# Side-chain replacements in an antibody Fv against NMB1653

The starting design was an antibody Fv modelled against the UPF0237 protein NMB1653 from Neisseria meningitidis serogroup B, where it sat across a helix, the preceding loop and nearby strands.

Target sequence: MNNSVITVIGKDRVGIVYDVSKILAENQINILNISQQLMDDFFTMIILVDTSKCSKSRQEVLDLFAEESKKLALDIRMQNEEIFQAMHRI

Starting design: VH: QVQLVQSGAEVKKPGASVKVSCKAFGYTFTSYLIHWVRQAPGQGLEWVGWIDPKNAETNYAQKFQGRVTMTRDTSISTAYMELSRLRSDDTAVYYCARSPRYMMTFDIWGQGTMVTVSS VL: DIQMTQSPSSVSASVGDRVTIACRASESVIQLANWYQQRPGKAPQLLIYATNILSSGVPSRFSGSGSGTDFTLTINSLQPEDFATYYCQQGYRTSVTFGGGTKLEIK

Co-folded model of the target and the binder:
Amino acid sequence: MNNSVITVIGKDRVGIVYDVSKILAENQINILNISQQLMDDFFTMIILVDTSKCSKSRQEVLDLFAEESKKLALDIRMQNEEIFQAMHRI
Amino acid sequence: QVQLVQSGAEVKKPGASVKVSCKAFGYTFTSYLIHWVRQAPGQGLEWVGWIDPKNAETNYAQKFQGRVTMTRDTSISTAYMELSRLRSDDTAVYYCARSPRYMMTFDIWGQGTMVTVSS
Amino acid sequence: DIQMTQSPSSVSASVGDRVTIACRASESVIQLANWYQQRPGKAPQLLIYATNILSSGVPSRFSGSGSGTDFTLTINSLQPEDFATYYCQQGYRTSVTFGGGTKLEIK
Repeated sequence: MNNSVITVIGKDRVGIVYDVSKILAENQINILNISQQLMDDFFTMIILVDTSKCSKSRQEVLDLFAEESKKLALDIRMQNEEIFQAMHRI
Repeated sequence: QVQLVQSGAEVKKPGASVKVSCKAFGYTFTSYLIHWVRQAPGQGLEWVGWIDPKNAETNYAQKFQGRVTMTRDTSISTAYMELSRLRSDDTAVYYCARSPRYMMTFDIWGQGTMVTVSS
Repeated sequence: DIQMTQSPSSVSASVGDRVTIACRASESVIQLANWYQQRPGKAPQLLIYATNILSSGVPSRFSGSGSGTDFTLTINSLQPEDFATYYCQQGYRTSVTFGGGTKLEIK
């Protein structure tokens, strides 16, 4: 299992989770957990995913997310769970 | 606490209209969609549509298109569903329920409003 | 519209049993399937969203799984209060549909 964290930030609107979930499913990135919150008009979401079945390289996924962010007017970013583990120790 | 409180039971004749209200408490009314879901006696759940209280945008199930109108009054945190040209098979409990705008998940439901259509 | 087909339509089981309820979508809903419990005379309550995430306050004996078109709700160690009707619901599109329901009767 290769866990990664995806963050999604943008203006709240109908269909955000559908749009993001579709991209993940099309690339065989499996959602393990979702945490989301509204802050005023802004939507924030953290998605824990398993990328073990994704055929794209990490850089290809980063590039995909950058492209999709422009189309969807969202900020979709991929982090590695190991980075969160290192930062938590501070 | 967070809750949705609906108007009381209605008895109507075929051909009439009914308007059901749903008042929101304990949360920011304009931050969540209000859905309407009905349930005929002994039957399953049937989605009628949603309204976005922030801008009054609506989305109706095709079955109800042309007969349902959803509105809201943000000053009293209340959503409304009006169903016209009633028939006996519109007899049901009508629920309002909220969902986040970003995901269609109904975490809070009203208590339901029985609408009976009979001659 | 995406049709959601539940099976079985009813099931009888004893306290302590493990019960599985299936839901099939007519087209992929990815992982955006939700489950509700409705006790007699009450409004539905959210149990599980996004296939497998438990709603707040839902006992851990409830679990969900699946993806694409095939989803299951599992109740481990059935309790008397679990007598209810269960509905799946697709939350994939902005138009919503529910499954036909599964009535769980406790022997």

Binder residues carry HC (heavy chain) or LC (light chain), and unlabelled residues belong to the target. Numbering is sequential along each chain rather than following an antibody scheme. All structures and binding effects here were computed, not measured.

HC Leu33 and HC Trp50 rested against target Val14, and HC Lys54 paired with Asp41. In CDR-H3, HC Arg101 formed a salt bridge with Asp12, while HC Tyr102 lay between helix and strands. The light chain covered the helix from Val17 to Ala25 and reached strand residues Asn33 and Ile34 through LC Ile53.

## 1. LC p.Ile30Tyr

LC Ile30, in CDR-L1, lay against target helix residues Ser21, Lys22 and Ala25. Tyrosine was predicted to be tolerated, with no advantage. It kept the Lys22 and Ala25 contacts, suggesting room for a ring here.

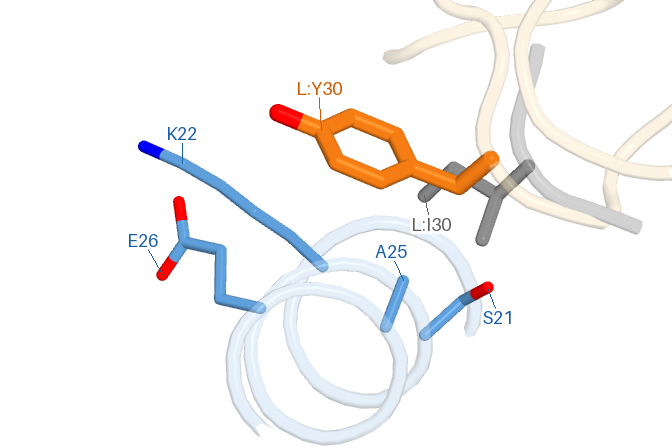
LC p.Ile30Tyr, with the old side chain gray, the new one orange, and target Ser21, Lys22, Ala25 and Glu26 blue. Dashes in these pictures mark polar contacts in a single prediction; the text follows the consensus of the predictions, so the two can differ.

## 2. HC p.Ser31Asn and HC p.Met103Phe

HC Ser31 in CDR-H1 grazed Asp12 and Leu38, while HC Met103 in CDR-H3 contacted Val17. Predicted binding was essentially unchanged. Asparagine only brushed Asp12, and phenylalanine left Val17 to skim Gln36, so the methionine contact seemed dispensable.

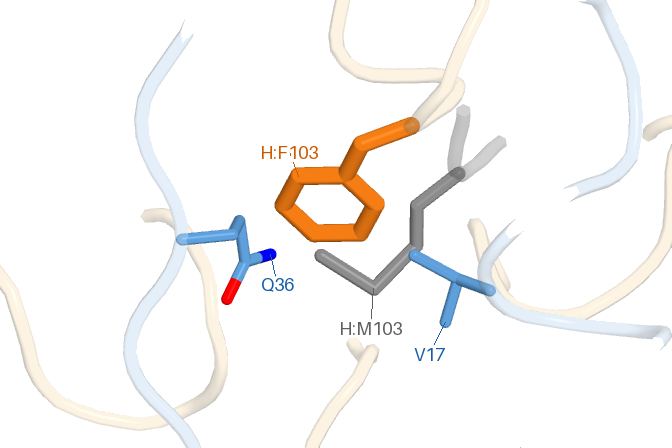
HC p.Met103Phe with target Val17 and Gln36.

## 3. HC p.Phe106Leu and LC p.Arg93Gly

Neither HC Phe106 in CDR-H3 nor LC Arg93 in CDR-L3 touched the target consistently. The replacements were expected neither to help nor to hurt. Leucine stayed clear and glycine grazed Tyr18, so there was probably little to lose.

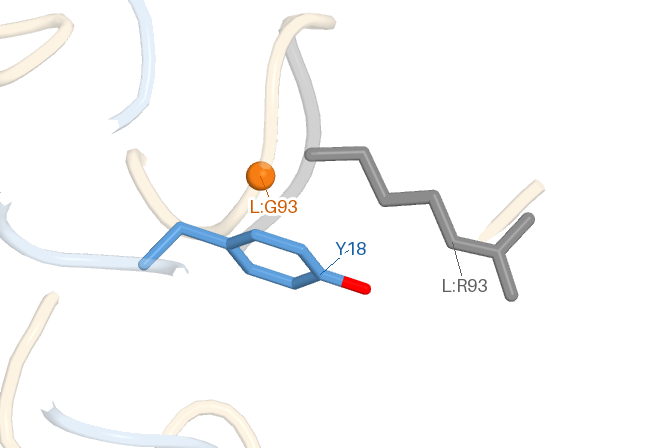
LC p.Arg93Gly with target Tyr18.

## 4. HC p.Arg101Ile and LC p.Ile30Gln

HC Arg101 lay along Asp12, Arg13 and Val14, pairing with the aspartate, and LC Ile30 touched the helix. This candidate was predicted to bind far more weakly. It could not be placed reliably, leaving its contacts unknown. Losing the salt bridge was a plausible cause, although neither replacement was tested alone.

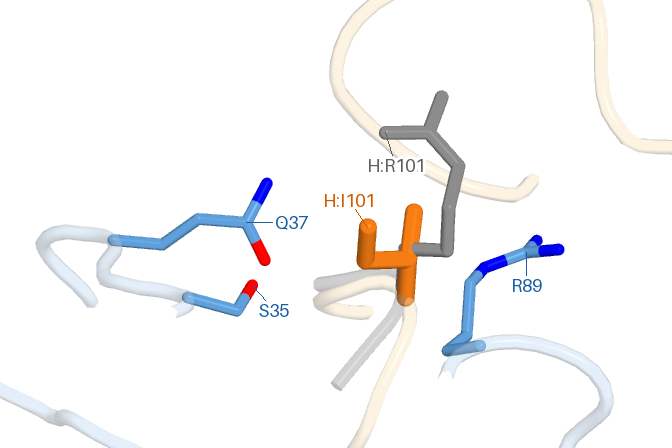
HC p.Arg101Ile, with the old binder overlaid on the new pose, and target Ser35, Gln37 and Arg89.

## 5. HC p.Leu33Trp, LC p.Tyr49Val and LC p.Tyr92Ile

HC Leu33 contacted Val14, framework residue LC Tyr49 brushed Ile34 and Gln36, and LC Tyr92 met Tyr18. The set was predicted to be neutral. Tryptophan and isoleucine kept their predecessors' partners, while valine made no stable contact. HC Trp50 and HC Arg101 lost Val14, but gains elsewhere, including HC Arg101 against Leu38, may have compensated.

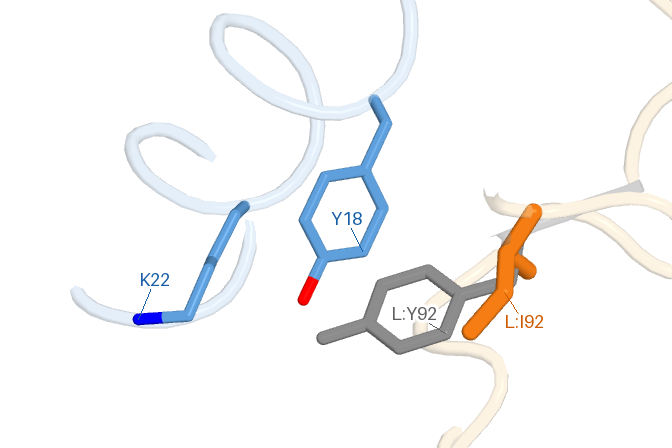
LC p.Tyr92Ile with target Tyr18 and Lys22.

## 6. HC p.Tyr102Val

HC Tyr102 nestled among Ile16, Val17, Gln36, Leu38 and Phe43, with a backbone hydrogen bond to Val17. Valine was predicted to bind about equally well. It gave up Gln36 and Leu38 but preserved the rest, suggesting that a smaller hydrophobic residue sufficed.

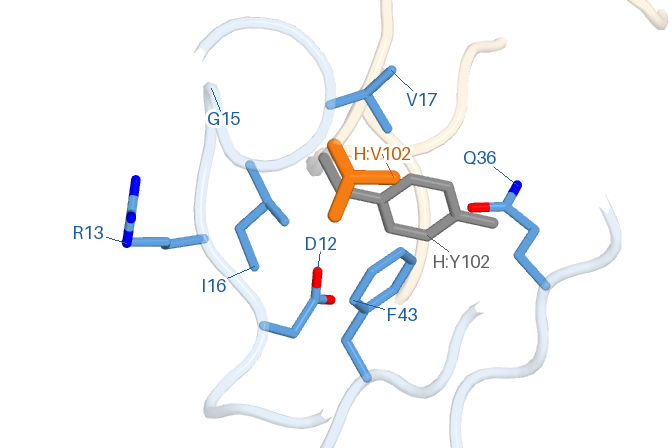
HC p.Tyr102Val with target Ile16, Val17, Gln36 and Phe43.

## 7. HC p.Arg101His, LC p.Ile30Phe and LC p.Leu32Ser

HC Arg101 supplied the Asp12 salt bridge, LC Ile30 met the helix, and LC Leu32 covered Val17, Tyr18 and Ser21. Together the replacements were expected to hurt. Histidine held the loop, though with a hydrogen bond to Asp12 instead of the bridge. Phenylalanine touched Ser21, Ala25 and Ile31, and serine scarcely reached Val17. Lost charge pairing, lost hydrophobic cover or both could have been responsible.

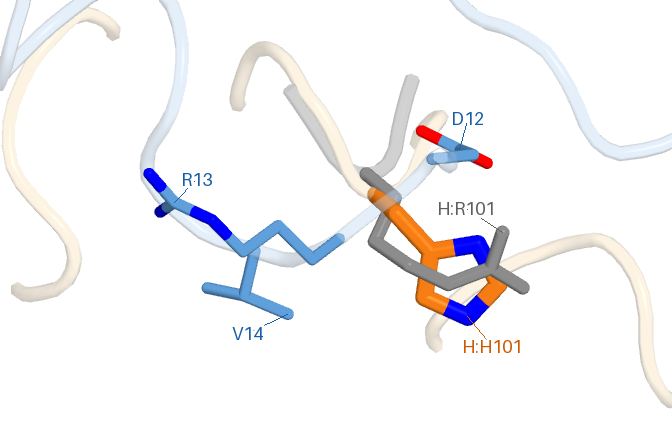
HC p.Arg101His with target Asp12, Arg13 and Val14.

## 8. HC p.Tyr102Trp, HC p.Met104Phe and LC p.Tyr49Asn

HC Tyr102 spanned helix and strands, HC Met104 grazed Val14, and LC Tyr49 skimmed Ile34 and Gln36. Predicted binding stayed level. Tryptophan lost Ile16 and the Val17 backbone bond, and asparagine made no lasting contact. Phenylalanine settled against Val14 and LC Gln31 gained hydrogen bonds to the target backbone, perhaps offsetting those losses.

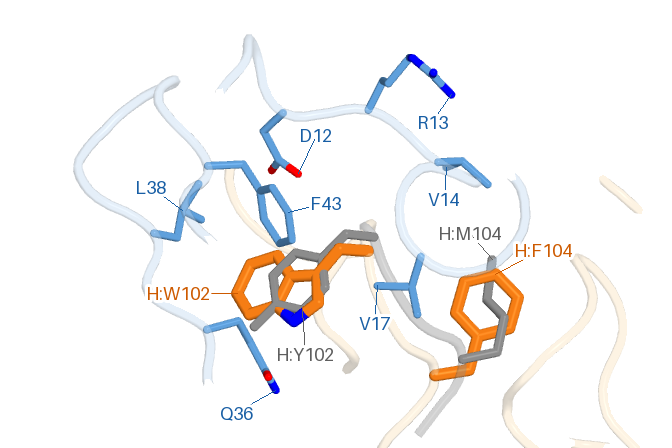
HC p.Tyr102Trp and HC p.Met104Phe with target Val14, Val17, Gln36, Leu38 and Phe43.

## 9. HC p.Ser31Lys

HC Ser31 made only glancing contact with Asp12 and Leu38. Lysine was predicted to be tolerated without benefit. It formed salt bridges with Asp40 and Asp41, but surface charge pairs often barely repay the cost of shedding water, which may have applied here.

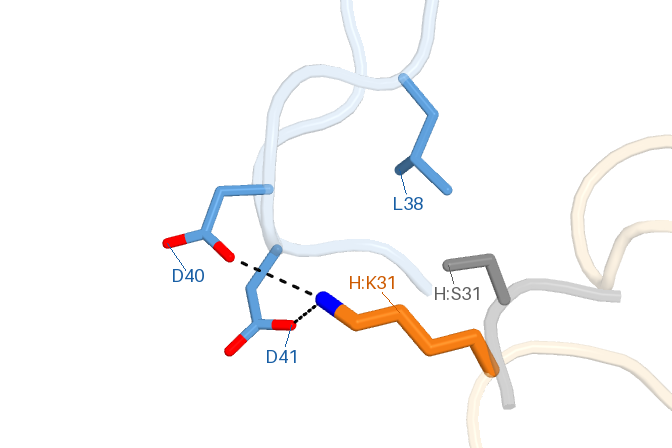
HC p.Ser31Lys with target Leu38, Asp40 and Asp41.

## 10. HC p.Tyr102Ile, HC p.Met103Gln and LC p.Ile30Gln

HC Tyr102 and HC Met103 shared Val17, and LC Ile30 sat farther along the helix. The trio was expected to make little difference. Isoleucine retained Ile16, Val17, Gln36 and Phe43, which apparently sufficed, while HC Gln103 brushed Val17 and Gln36, and LC Gln30 kept only Ala25. Tolerance of LC Gln30 pointed toward the arginine replacement as the problem in candidate 4.

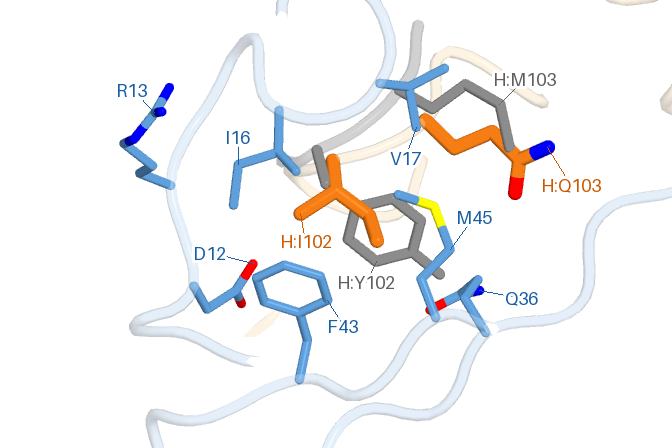
HC p.Tyr102Ile and HC p.Met103Gln with target Ile16, Val17, Gln36 and Phe43.

## 11. LC p.Gln31Val

LC Gln31, in CDR-L1, hydrogen-bonded to target Asn30 and the backbone of target Ile31. The candidate was predicted to bind more tightly and succeeded the starting design as the parent sequence. Valine lost those bonds and merely grazed Ile31, so the contacts did not explain the gain.

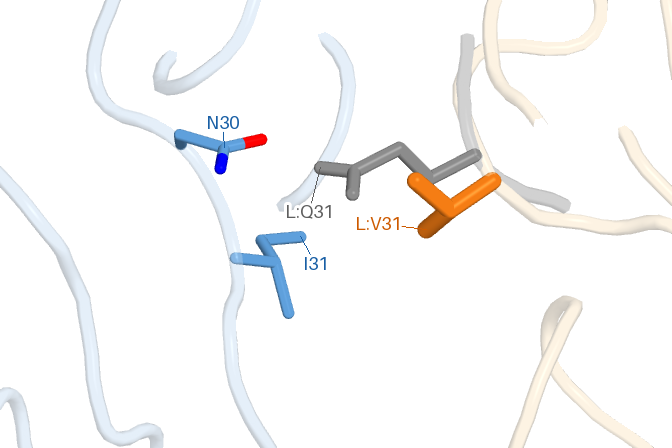
LC p.Gln31Val with target Asn30 and Ile31.

## 12. HC p.Met103Glu, LC p.Ile30Asn and LC p.Ile53Lys

HC Met103 touched Val17, LC Ile30 the helix, and LC Ile53 in CDR-L2 the strand at Ile34. The combination was predicted to be damaging. Glutamate hydrogen-bonded to Gln36, asparagine moved to Ile31, and lysine bonded to Asn33 and the Ile34 backbone. Meanwhile HC Lys54 lost its salt bridge, and HC Tyr102 lost Ile16 and its Val17 backbone bond. The new polar contacts probably failed to repay these losses.

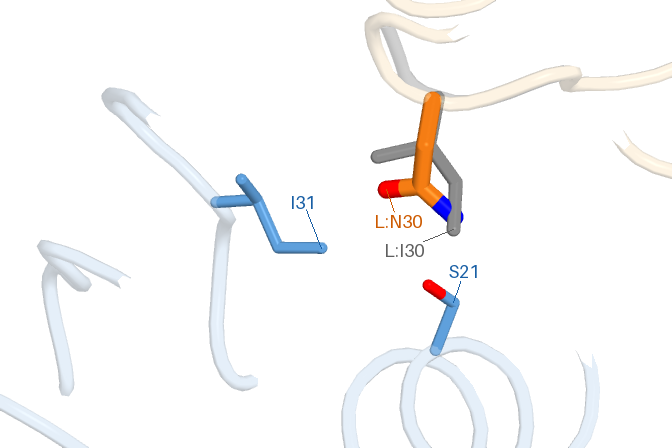
LC p.Ile30Asn, with the old binder overlaid on the new pose, and target Ser21 and Ile31.

## 13. LC p.Val29Ser, LC p.Tyr92Asp and LC p.Arg93Gly

In the parent sequence, LC Val29 had no regular partner, while LC Tyr92 and LC Arg93 leaned on Tyr18. The set was predicted to be advantageous and was carried forward. Serine brushed Lys22, aspartate made no stable contact, and glycine skimmed Val14, Gly15 and Tyr18.

Elsewhere, HC Arg101 gained a backbone bond with Gly15 and LC Val31 reached Ser21 and Ala25, while LC Ile30 and HC Tyr102 lost some helix packing. Smaller side chains may have let the Fv settle differently, but no single replacement could be credited.

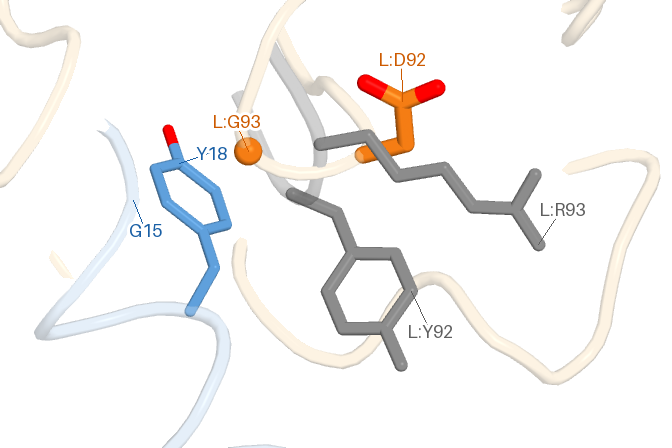
LC p.Tyr92Asp and LC p.Arg93Gly, with the old binder overlaid on the new pose, and target Gly15 and Tyr18.

## 14. LC p.Val31Ile

LC Val31 now rested on Ser21 and Ala25. With isoleucine, the Fv was predicted to bind more weakly. The side chain met Ala25 and target Ile31, while LC Ile53 lost Asn33 and Ile34. The extra carbon may have nudged the light chain off the strand.

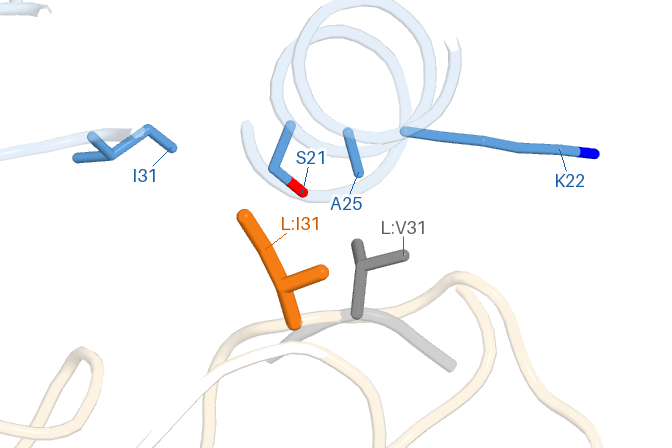
LC p.Val31Ile with target Ser21, Lys22, Ala25 and Ile31.

## 15. LC p.Asn34Ile

LC Asn34, at the end of CDR-L1, had no persistent target contact. Its replacement was predicted to leave binding about the same. Isoleucine also stayed clear, consistent with a position outside the interface.

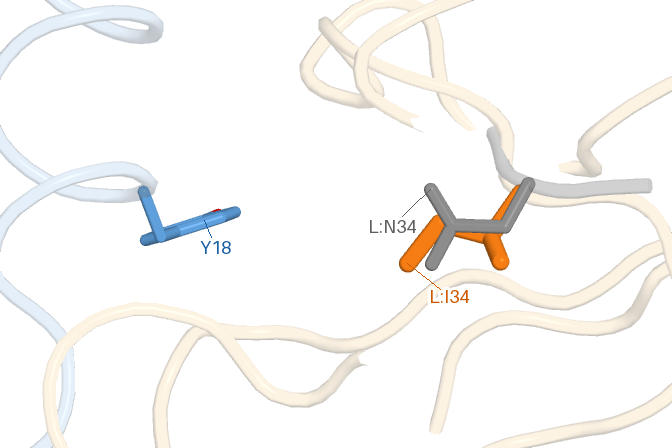
LC p.Asn34Ile with target Tyr18.

## 16. HC p.Tyr102Val, HC p.Met103Ser and LC p.Leu32Tyr

HC Tyr102 bonded to the Ile16 and Val17 backbone and contacted Ile16, Gln36 and Phe43. HC Met103 touched Val17, and LC Leu32 touched Ser21. These replacements were expected to hurt severely.

All three new residues met Val17 and those backbone bonds survived, but HC Arg101 lost its Gly15 bond and LC Val31 left Ser21 and Ala25. Since HC Val102 had been tolerated earlier, suspicion fell on the bulky LC Tyr32, though the serine or the combination could also have mattered.

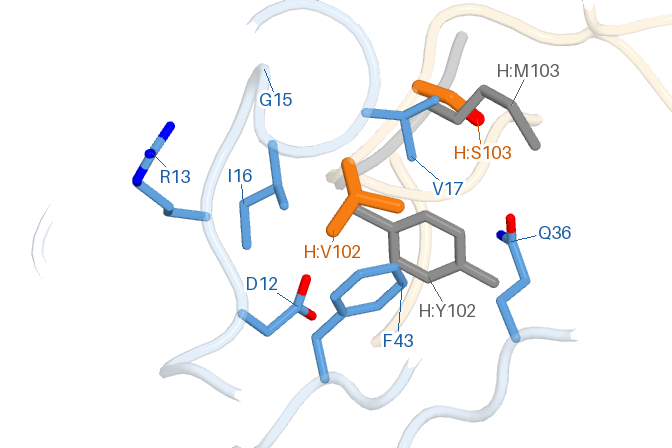
HC p.Tyr102Val and HC p.Met103Ser with target Ile16, Val17, Gln36 and Phe43.

## 17. HC p.Met104Leu and LC p.Ile53Lys

HC Met104 lightly touched Val14, and LC Ile53 lay against Asn33 and Ile34. The pair was predicted to weaken binding. Leucine found no steady partner, while lysine kept Ile34 and made the same hydrogen bonds as in candidate 12. LC Val31 lost Ala25 and LC Leu32 lost Ser21, so accommodating lysine may have cost helix packing.

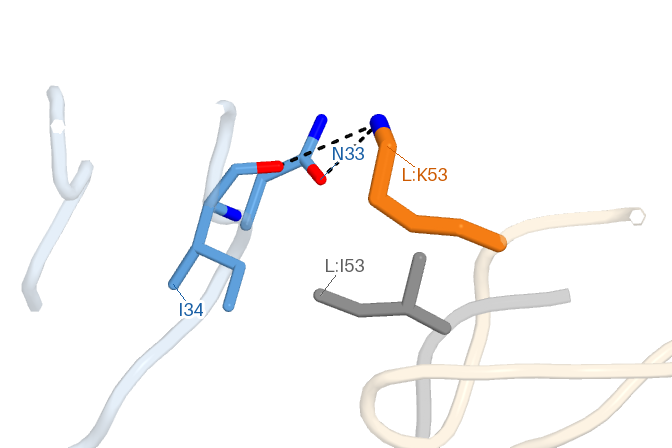
LC p.Ile53Lys with target Asn33 and Ile34.

## 18. HC p.Met104Leu and LC p.Gly91Ser

HC Met104 grazed Val14, and LC Gly91 in CDR-L3 just reached Tyr18. This candidate was predicted to bind more tightly and became the parent sequence. Both new residues and HC Met103 pressed against Tyr18, which also hydrogen-bonded to the HC Leu104 backbone, and HC Tyr102 regained its Val17 packing. Enclosing the target's ring probably helped, although neither replacement was isolated.

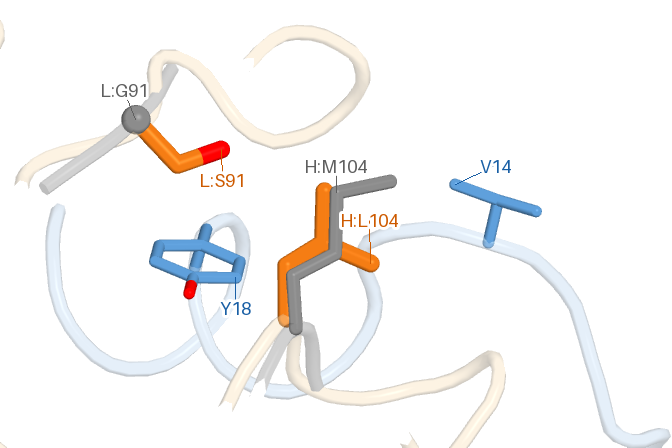
HC p.Met104Leu and LC p.Gly91Ser with target Val14 and Tyr18.

## The resulting design and what the predictions favored

Candidate 18 was the best overall and was predicted to bind far more tightly than the start, with a confidently modelled interface. It carried HC p.Met104Leu together with LC p.Val29Ser, LC p.Gln31Val, LC p.Gly91Ser, LC p.Tyr92Asp and LC p.Arg93Gly.

Final design: VH: QVQLVQSGAEVKKPGASVKVSCKAFGYTFTSYLIHWVRQAPGQGLEWVGWIDPKNAETNYAQKFQGRVTMTRDTSISTAYMELSRLRSDDTAVYYCARSPRYMLTFDIWGQGTMVTVSS VL: DIQMTQSPSSVSASVGDRVTIACRASESSIVLANWYQQRPGKAPQLLIYATNILSSGVPSRFSGSGSGTDFTLTINSLQPEDFATYYCQQSDGTSVTFGGGTKLEIK

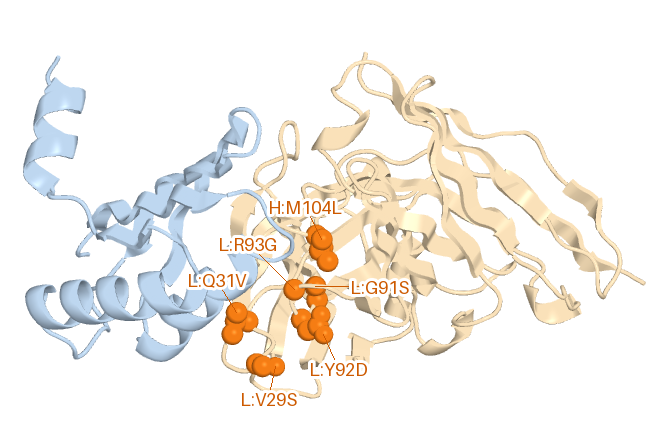
The whole final complex, with the target pale blue, the binder pale orange and side chains differing from the start as orange spheres.

At the target's loops, the predictions favored arginine at HC 101 against Asp12, supported by hydrophobic HC 33 and HC 50 at Val14 and lysine at HC 54 beside Asp41. HC 102 accepted aromatic or branched hydrophobic residues against Val17 and Phe43. Along the helix, the preferred arrangement was a compact valine at LC 31, leucine at LC 32, and HC Leu104 with LC Ser91 around Tyr18, accompanied by small residues at LC 29, LC 92 and LC 93. Isoleucine at LC 53 covered the strand.

The predictions argued against isoleucine at LC 31 and, from combined replacements only, against removing HC Arg101, placing serine or tyrosine at LC 32, or placing lysine at LC 53. Added salt bridges or side-chain hydrogen bonds did not reliably improve predicted binding, and a close fit to the helix and its preceding loop appeared to matter more.